The binder covered a patch of strands and an adjoining loop, rich in aromatic and aliphatic side chains, on an unannotated protein from Actinomycetota. The binder was a nanobody, and numbering here runs sequentially along each chain rather than by an antibody scheme.

Target: MAMKIRQRGWSVVRVEGLSMIPTLAPDERALVHWGAEVGLGDVVVARRMDRPELLLVKRLVRSEGDGWWLEGDNPGASDDSRAFGAVETDAVIGKVVARWAGWKFVRL

Starting nanobody: QVQLVESGGGLVQAGGSLRLSCAASGSISNFFIMGWYRQAPGKQRELVAAILIGGIKLYADSVKGRFTLSRDNAKNTVYLQMNSLKPEDTAVYYCNVNADGEYWGQGTQVTVSS

Folding the sequences together gives this model.
Amino acid sequence: MAMKIRQRGWSVVRVEGLSMIPTLAPDERALVHWGAEVGLGDVVVARRMDRPELLLVKRLVRSEGDGWWLEGDNPGASDDSRAFGAVETDAVIGKVVARWAGWKFVRL
Amino acid sequence: QVQLVESGGGLVQAGGSLRLSCAASGSISNFFIMGWYRQAPGKQRELVAAILIGGIKLYADSVKGRFTLSRDNAKNTVYLQMNSLKPEDTAVYYCNVNADGEYWGQGTQVTVSS
Repeated sequence: MAMKIRQRGWSVVRVEGLSMIPTLAPDERALVHWGAEVGLGDVVVARRMDRPELLLVKRLVRSEGDGWWLEGDNPGASDDSRAFGAVETDAVIGKVVARWAGWKFVRL
Repeated sequence: QVQLVESGGGLVQAGGSLRLSCAASGSISNFFIMGWYRQAPGKQRELVAAILIGGIKLYADSVKGRFTLSRDNAKNTVYLQMNSLKPEDTAVYYCNVNADGEYWGQGTQVTVSS
């Protein structure tokens, strides 16, 4: 079995880019659960092997083959599976479970 | 259902200290965030300090270095140690938990006199 061991735990991250508007806005903080099980409709964090320095935040839209089809909620500003196809399941490394709208904690 | 009871508020001179407690009536095993907010007259409610599910602590800039948040899991209790209090810390302090639902305490008044 050649699956990577996923990092576990929790982090607060800053949202960058426009691909997840209106679900996540740039400069908002979000709560990430690393190594969480993911399902359809979840907002996930992915890292592709060909771009290991880049973390993607996208919605898990469907399974496709033995991978996941990921899309940004803002299609005009999203480079996602519509361009590069489904990602392998081990490319998904975390789940975005909440964000802060100002002082207010909002679960996704 | 969880009820939150705050205690430890009161009147104190500037430079003094208070310790707020928030006791939960039931076990809080799966929370996303718990901590303290405050609201001064004529102002919006603001976050003071919170503990996230992963143990990450957040503090408002205005209280960093003066306030310390802690939790006693065995007692289902969250504490806010408030040192070097200033008149601008005067507010009603509310305990808040976001878990299987969102819960608020009744509030406890903190008044800091000059």

Nobody measured binding; every structure and outcome below was computed. Each variant was made from the running best and compared with it, and all changes were in the binder.

## Variant 1: position 100

The change was D to E at position 100, in CDR3, where the aspartate only grazed target R107. In the prediction, this mutant honestly looked like a wash, and it was not kept. The glutamate formed a hydrogen bond with R107 involving the backbone, but the new bond brought no evident advantage.

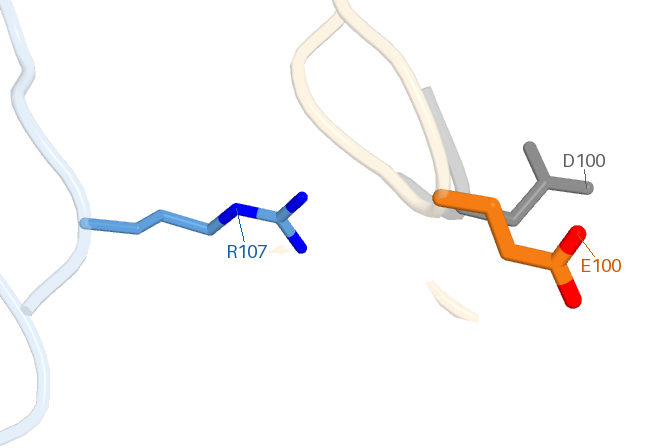
D to E at position 100 beside target R107, with the old side chain gray, the new one orange and target residues blue. Only one of the repeated predictions is pictured each time, with dashes for its possible hydrogen bonds; the description keeps to bonds found in a majority of the models.

## Variant 2: positions 32, 99 and 100

This variant combined F to Y at position 32, A to V at 99 and D to E at 100. In CDR1, the phenylalanine lay against target V97, F105 and R107. The alanine had a backbone hydrogen bond to R107, which the aspartate grazed.

The set matched the running best in the model and was left behind. The tyrosine lost V97, the valine kept the backbone bond, and binder Y37 and I56 gained contacts. Small gains and losses may have cancelled.

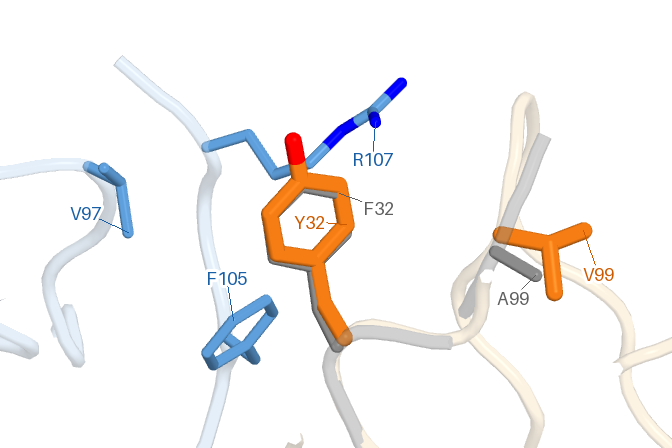
F to Y at 32 and A to V at 99, with target V97, F105 and R107.

## Variant 3: position 98

N became L at position 98, where the CDR3 asparagine rested on target F105 and R107. My read of the prediction was probably no real difference in affinity, so the starting design stayed.

The leucine touched only F105. Binder L47 gained target W103 and F105, while binder F32 lost F105, suggesting that packing was redistributed more than improved.

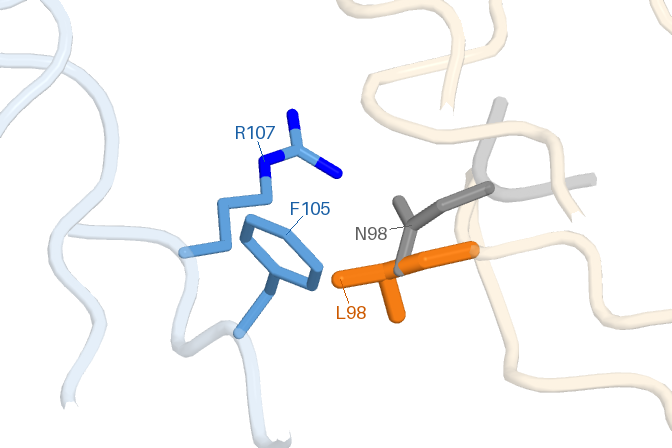
N to L at 98, with target F105 and R107.

## Variant 4: position 54

G became Q at position 54, a CDR2 glycine that just brushed target W10. According to the prediction, this made the binder worse at holding the target, and it was dropped.

No reliable pose emerged. Glycine takes little room and allows backbone angles that other residues resist, and the loop may have needed either property.

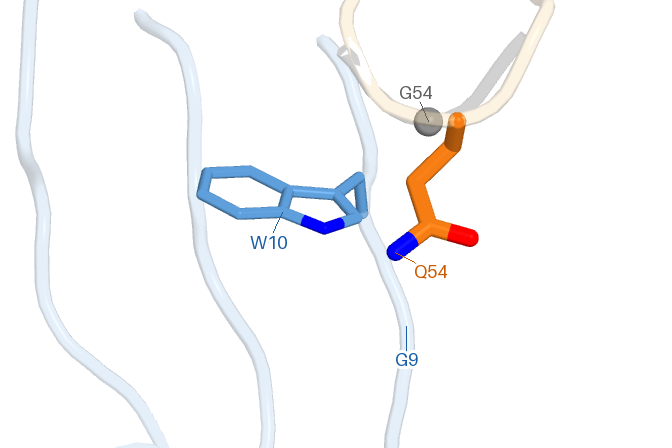
G to Q at 54, overlaid on the earlier pose, with target G9 and W10.

## Variant 5: positions 52, 53 and 54

The changes were L to N at position 52, I to L at 53 and G to I at 54. The leucine lay on target W100, the isoleucine on W10, and the glycine skimmed W10.

Together they severely undermined the predicted interaction and were discarded. The model could not place the binder with confidence. Replacing the glycine was suspect after variant 4, though a polar asparagine facing a tryptophan might also have hurt.

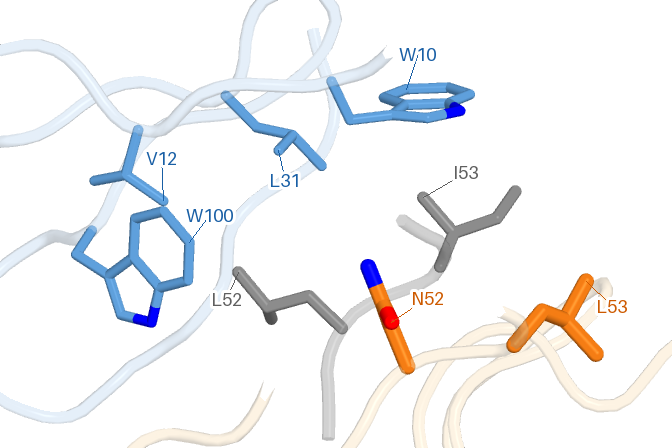
L to N at 52 and I to L at 53, overlaid on the earlier pose, with target W10, V12, L31 and W100.

## Variant 6: positions 32, 100 and 102

This variant carried F to W at position 32, D to E at 100 and E to D at 102. The phenylalanine contacted target V97, F105 and R107, the aspartate grazed R107, and the glutamate had no lasting partner.

With these changes, predicted affinity rose, and all three entered the running best. The tryptophan kept the phenylalanine's partners and added target W10, which binder I56 also reached. Neither acidic residue gained a contact. The larger ring was a plausible explanation, but it was never tested alone.

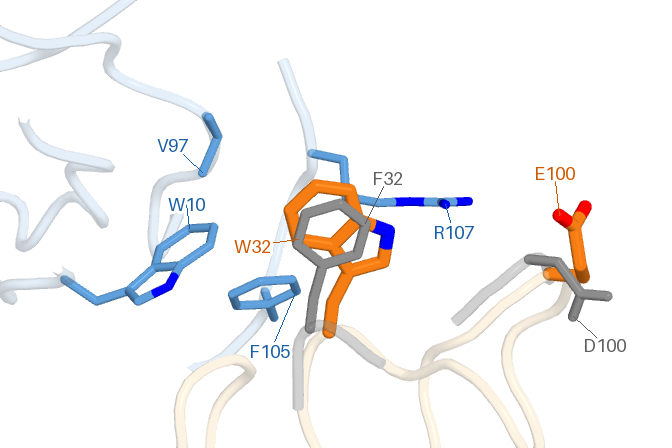
F to W at 32 and D to E at 100, with target W10, V97, F105 and R107.

## Variant 7: position 52

L became V at position 52, where the leucine sat against target W100. The modelled mutant looked like an improvement and became the running best.

The valine kept W100 and added target L31, while binder I56 gained target V12. A shorter hydrophobic side chain probably let CDR2 settle closer to the strands.

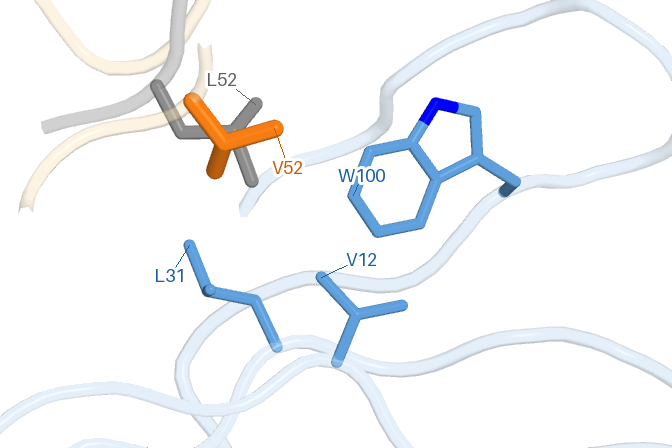
L to V at 52, with target V12, L31 and W100.

## Variant 8: positions 33, 54 and 100

The changes were I to K at position 33, G to L at 54 and E to Q at 100. The isoleucine touched target W100 and F105, the glycine brushed W10, and the glutamate grazed R107.

This set fell far short of the running best in the prediction and was dropped. No dependable pose was found. Burying a lysine against aromatic rings can be costly, but the glycine and a negative charge were lost too, so the cause stayed open.

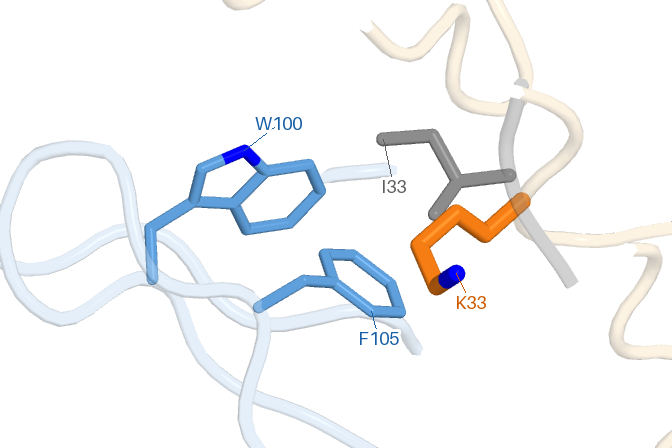
I to K at 33, with target W100 and F105.

## Variant 9: positions 32, 52 and 99

W became Q at position 32, V became I at 52 and A became E at 99. The tryptophan spanned target W10, V97, F105 and R107, the valine met L31 and W100, and the alanine had its backbone bond to R107.

I read the prediction as a large probable loss in affinity, and nothing was kept. The binder's placement became uncertain. Glutamine presumably could not replace a broad ring, although the other changes may have contributed.

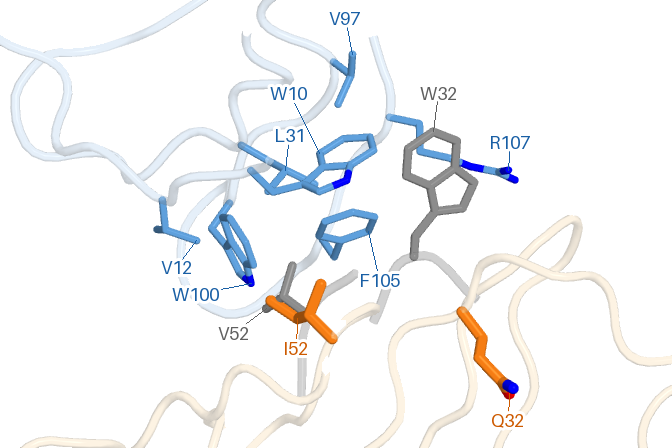
W to Q at 32 and V to I at 52, overlaid on the earlier pose, with target residues including W10, L31 and F105.

## Variant 10: positions 53, 58 and 98

The changes were I to L at position 53, L to F at 58 and N to D at 98. The original side chains touched target W10, target V12 and W100, and target F105, respectively.

The model made this binder much worse at holding the target, and it was set aside. The pose shifted. The new leucine had a backbone hydrogen bond to W10, the phenylalanine met V12 and L31, and the aspartate formed salt bridges with target K104 and R107. However, binder W32, I33 and V52 lost target W10, W100 and L31, respectively. The new contacts apparently did not repay the disturbed packing.

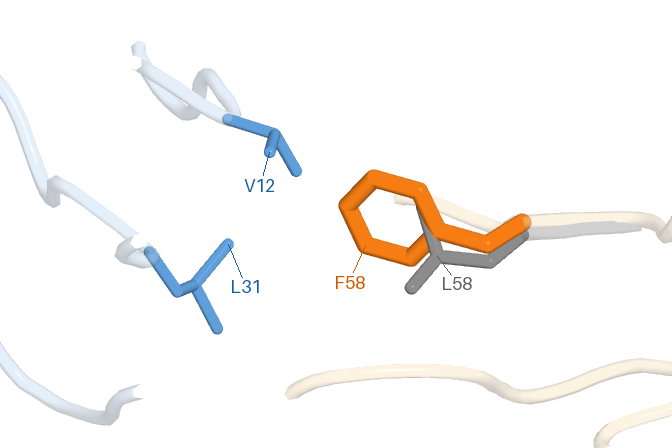
L to F at 58, with the old binder overlaid on the new pose, beside target V12 and L31.

## Variant 11: positions 54, 56 and 98

G became R at position 54, I became R at 56 and N became T at 98. The glycine skimmed target W10, the isoleucine covered W10, S11 and V12, and the asparagine touched F105.

These changes greatly weakened the modelled interaction and were not retained. No convincing pose resulted. Two long, charged side chains probably suited the largely nonpolar surface under CDR2 poorly.

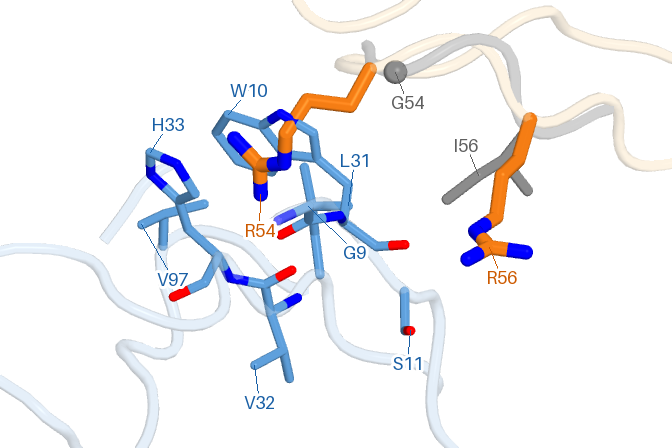
G to R at 54 and I to R at 56, overlaid on the earlier pose, with target residues including W10, S11 and L31.

## Variant 12: positions 33, 98 and 99

The changes were I to V at position 33, N to L at 98 and A to G at 99. The isoleucine contacted target W100 and F105, the asparagine touched F105, and the alanine had its backbone bond to R107.

Through this combination, expected affinity increased, and all three changes joined the running best. The valine kept only F105, the leucine met F105 and V106, and the glycine merely grazed R107. Binder W32 traded target F105 for L31, and binder Y37 and N96 engaged target K104. Binder V52 lost target W100, and binder I56 lost W10.

Leucine at 98 had made no difference in variant 3. Its smaller neighbours, or the changes adopted since, may have let the interface settle differently.

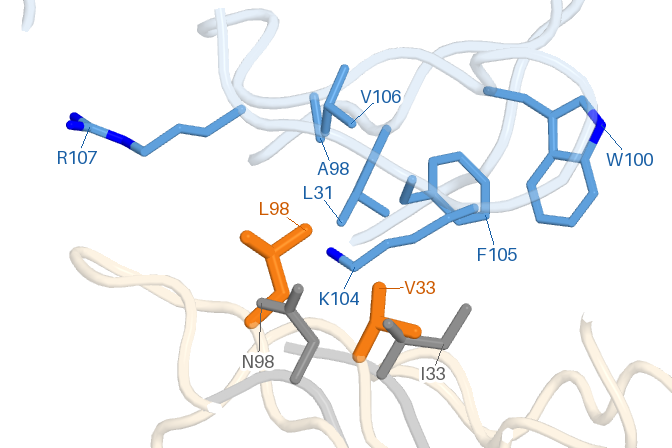
N to L at 98 and I to V at 33, with target residues including W100, F105 and V106.

## Variant 13: positions 32, 56 and 102

W became V at position 32, I became T at 56 and D became H at 102. The tryptophan touched target W10, L31, V97 and R107, the isoleucine touched V12, and the aspartate by then formed a salt bridge with K104.

The computed result looked like a long step backward, and the variant was dropped. It had no trustworthy pose, plausibly because hydrophobic coverage and a charge pair were removed together.

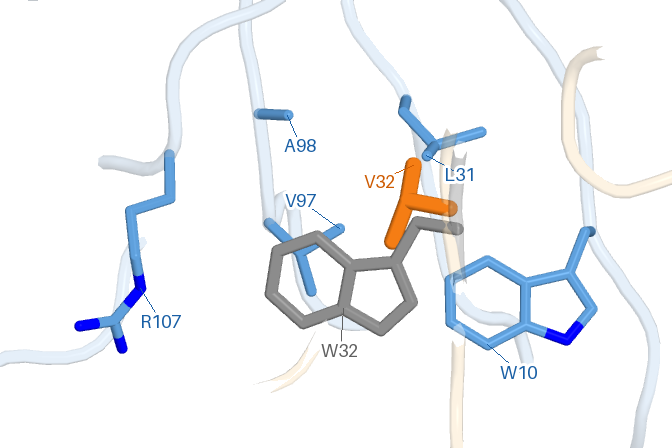
W to V at 32, overlaid on the earlier pose, with target W10, L31, V97, A98 and R107.

## Variant 14: positions 53, 98 and 102

The changes were I to L at position 53, L to Y at 98 and D to N at 102. The isoleucine lay on target W10 and L31, the leucine on F105 and V106, and the aspartate paired with K104.

This set badly underperformed the running best in the model and was discarded. The binder shifted, and none of the new residues held a stable contact. Altered side-chain shapes and the missing charge could each have loosened the fit.

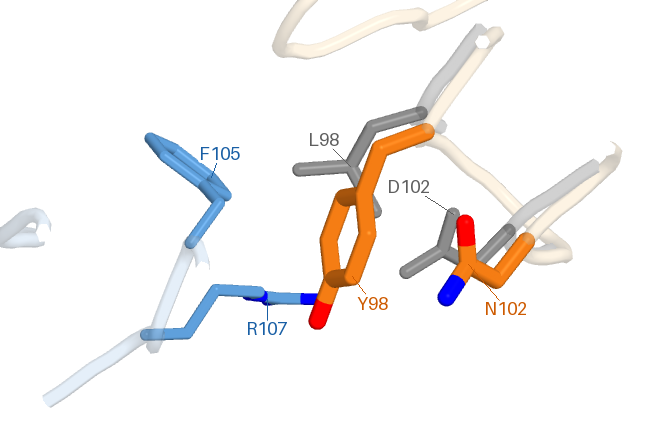
L to Y at 98 and D to N at 102, with the old binder overlaid on the new pose, beside target F105 and R107.

## Variant 15: positions 56, 58 and 98

I became S at position 56, and L became R at both 58 and 98. The old residues touched target V12, target W100, and target F105 and V106, respectively.

My reading of the model was a steep drop in affinity, so the running best stood. The binder adopted another pose. The serine had no steady partner, and binder R58 grazed target D73. Binder R98 bonded to the backbone of target P22 and T23 and paired with E28, but lay against the like-charged target R99. Losing three hydrophobic side chains probably made the original site unattractive.

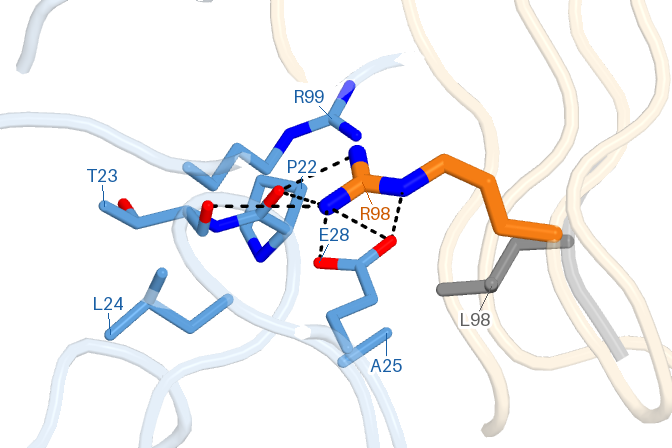
L to R at 98, with target residues including P22, T23, E28 and R99.

## Variant 16: positions 96, 98 and 100

The changes were N to G at position 96, L to R at 98 and E to D at 100. The asparagine hydrogen-bonded to target K104, the leucine lay on F105 and V106, and the glutamate had a salt bridge and a backbone hydrogen bond to R107.

According to the prediction, this binder held the target far less well, and it was not kept. Its pose was unresolved. An arginine near target K104 and R107 may have been repelled, while the other changes could have weakened the bonds to them.

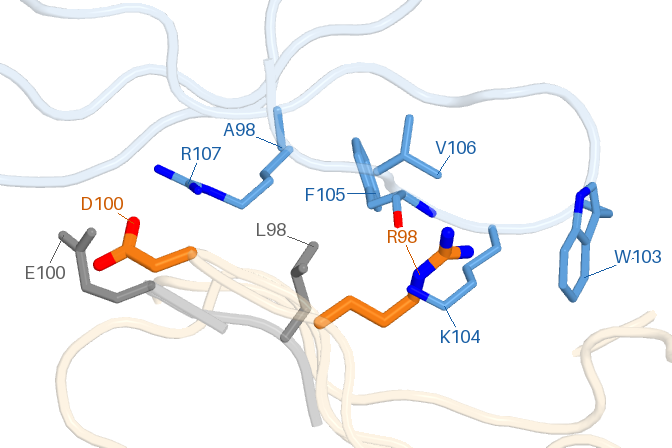
L to R at 98 and E to D at 100, overlaid on the earlier pose, with target residues including K104, F105, V106 and R107.

## What the predictions favored

The overall best was variant 12, which also carried the changes from variants 6 and 7. It was predicted to bind far better than the start, with a confidently modelled interface.

Final nanobody: QVQLVESGGGLVQAGGSLRLSCAASGSISNFWVMGWYRQAPGKQRELVAAIVIGGIKLYADSVKGRFTLSRDNAKNTVYLQMNSLKPEDTAVYYCNVLGEGDYWGQGTQVTVSS

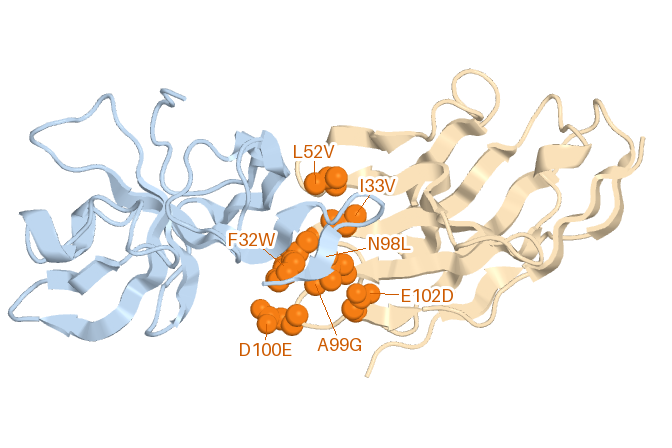
The final complex, with the target pale blue, the binder pale orange and side chains that differ from the start as orange spheres.

The predictions favored closely fitted hydrophobic packing. Binder W32 supplied a broad ring across target W10, L31, V97 and R107. Aliphatic binder residues surrounded it: V52 and I53 on target L31, I56 on target V12, L47 and L58 on target W100, and V33 and L98 on target F105. Only the benefit of valine at 52 was shown in isolation.

Polar residues suited the target's basic side chains, with binder E100 pairing with target R107, and binder N96 and D102 with target K104. Binder framework residues Y37, R45 and W104 covered target W103.

The predictions argued against replacing binder G54. Less certainly, since these changes came in groups, they disfavored a small residue at 32, leucine at 53, charge at 33, 56, 58 or 98, and losing the acids at 100 and 102. Above all, they favored preserving the hydrophobic fit, with salt bridges added around it.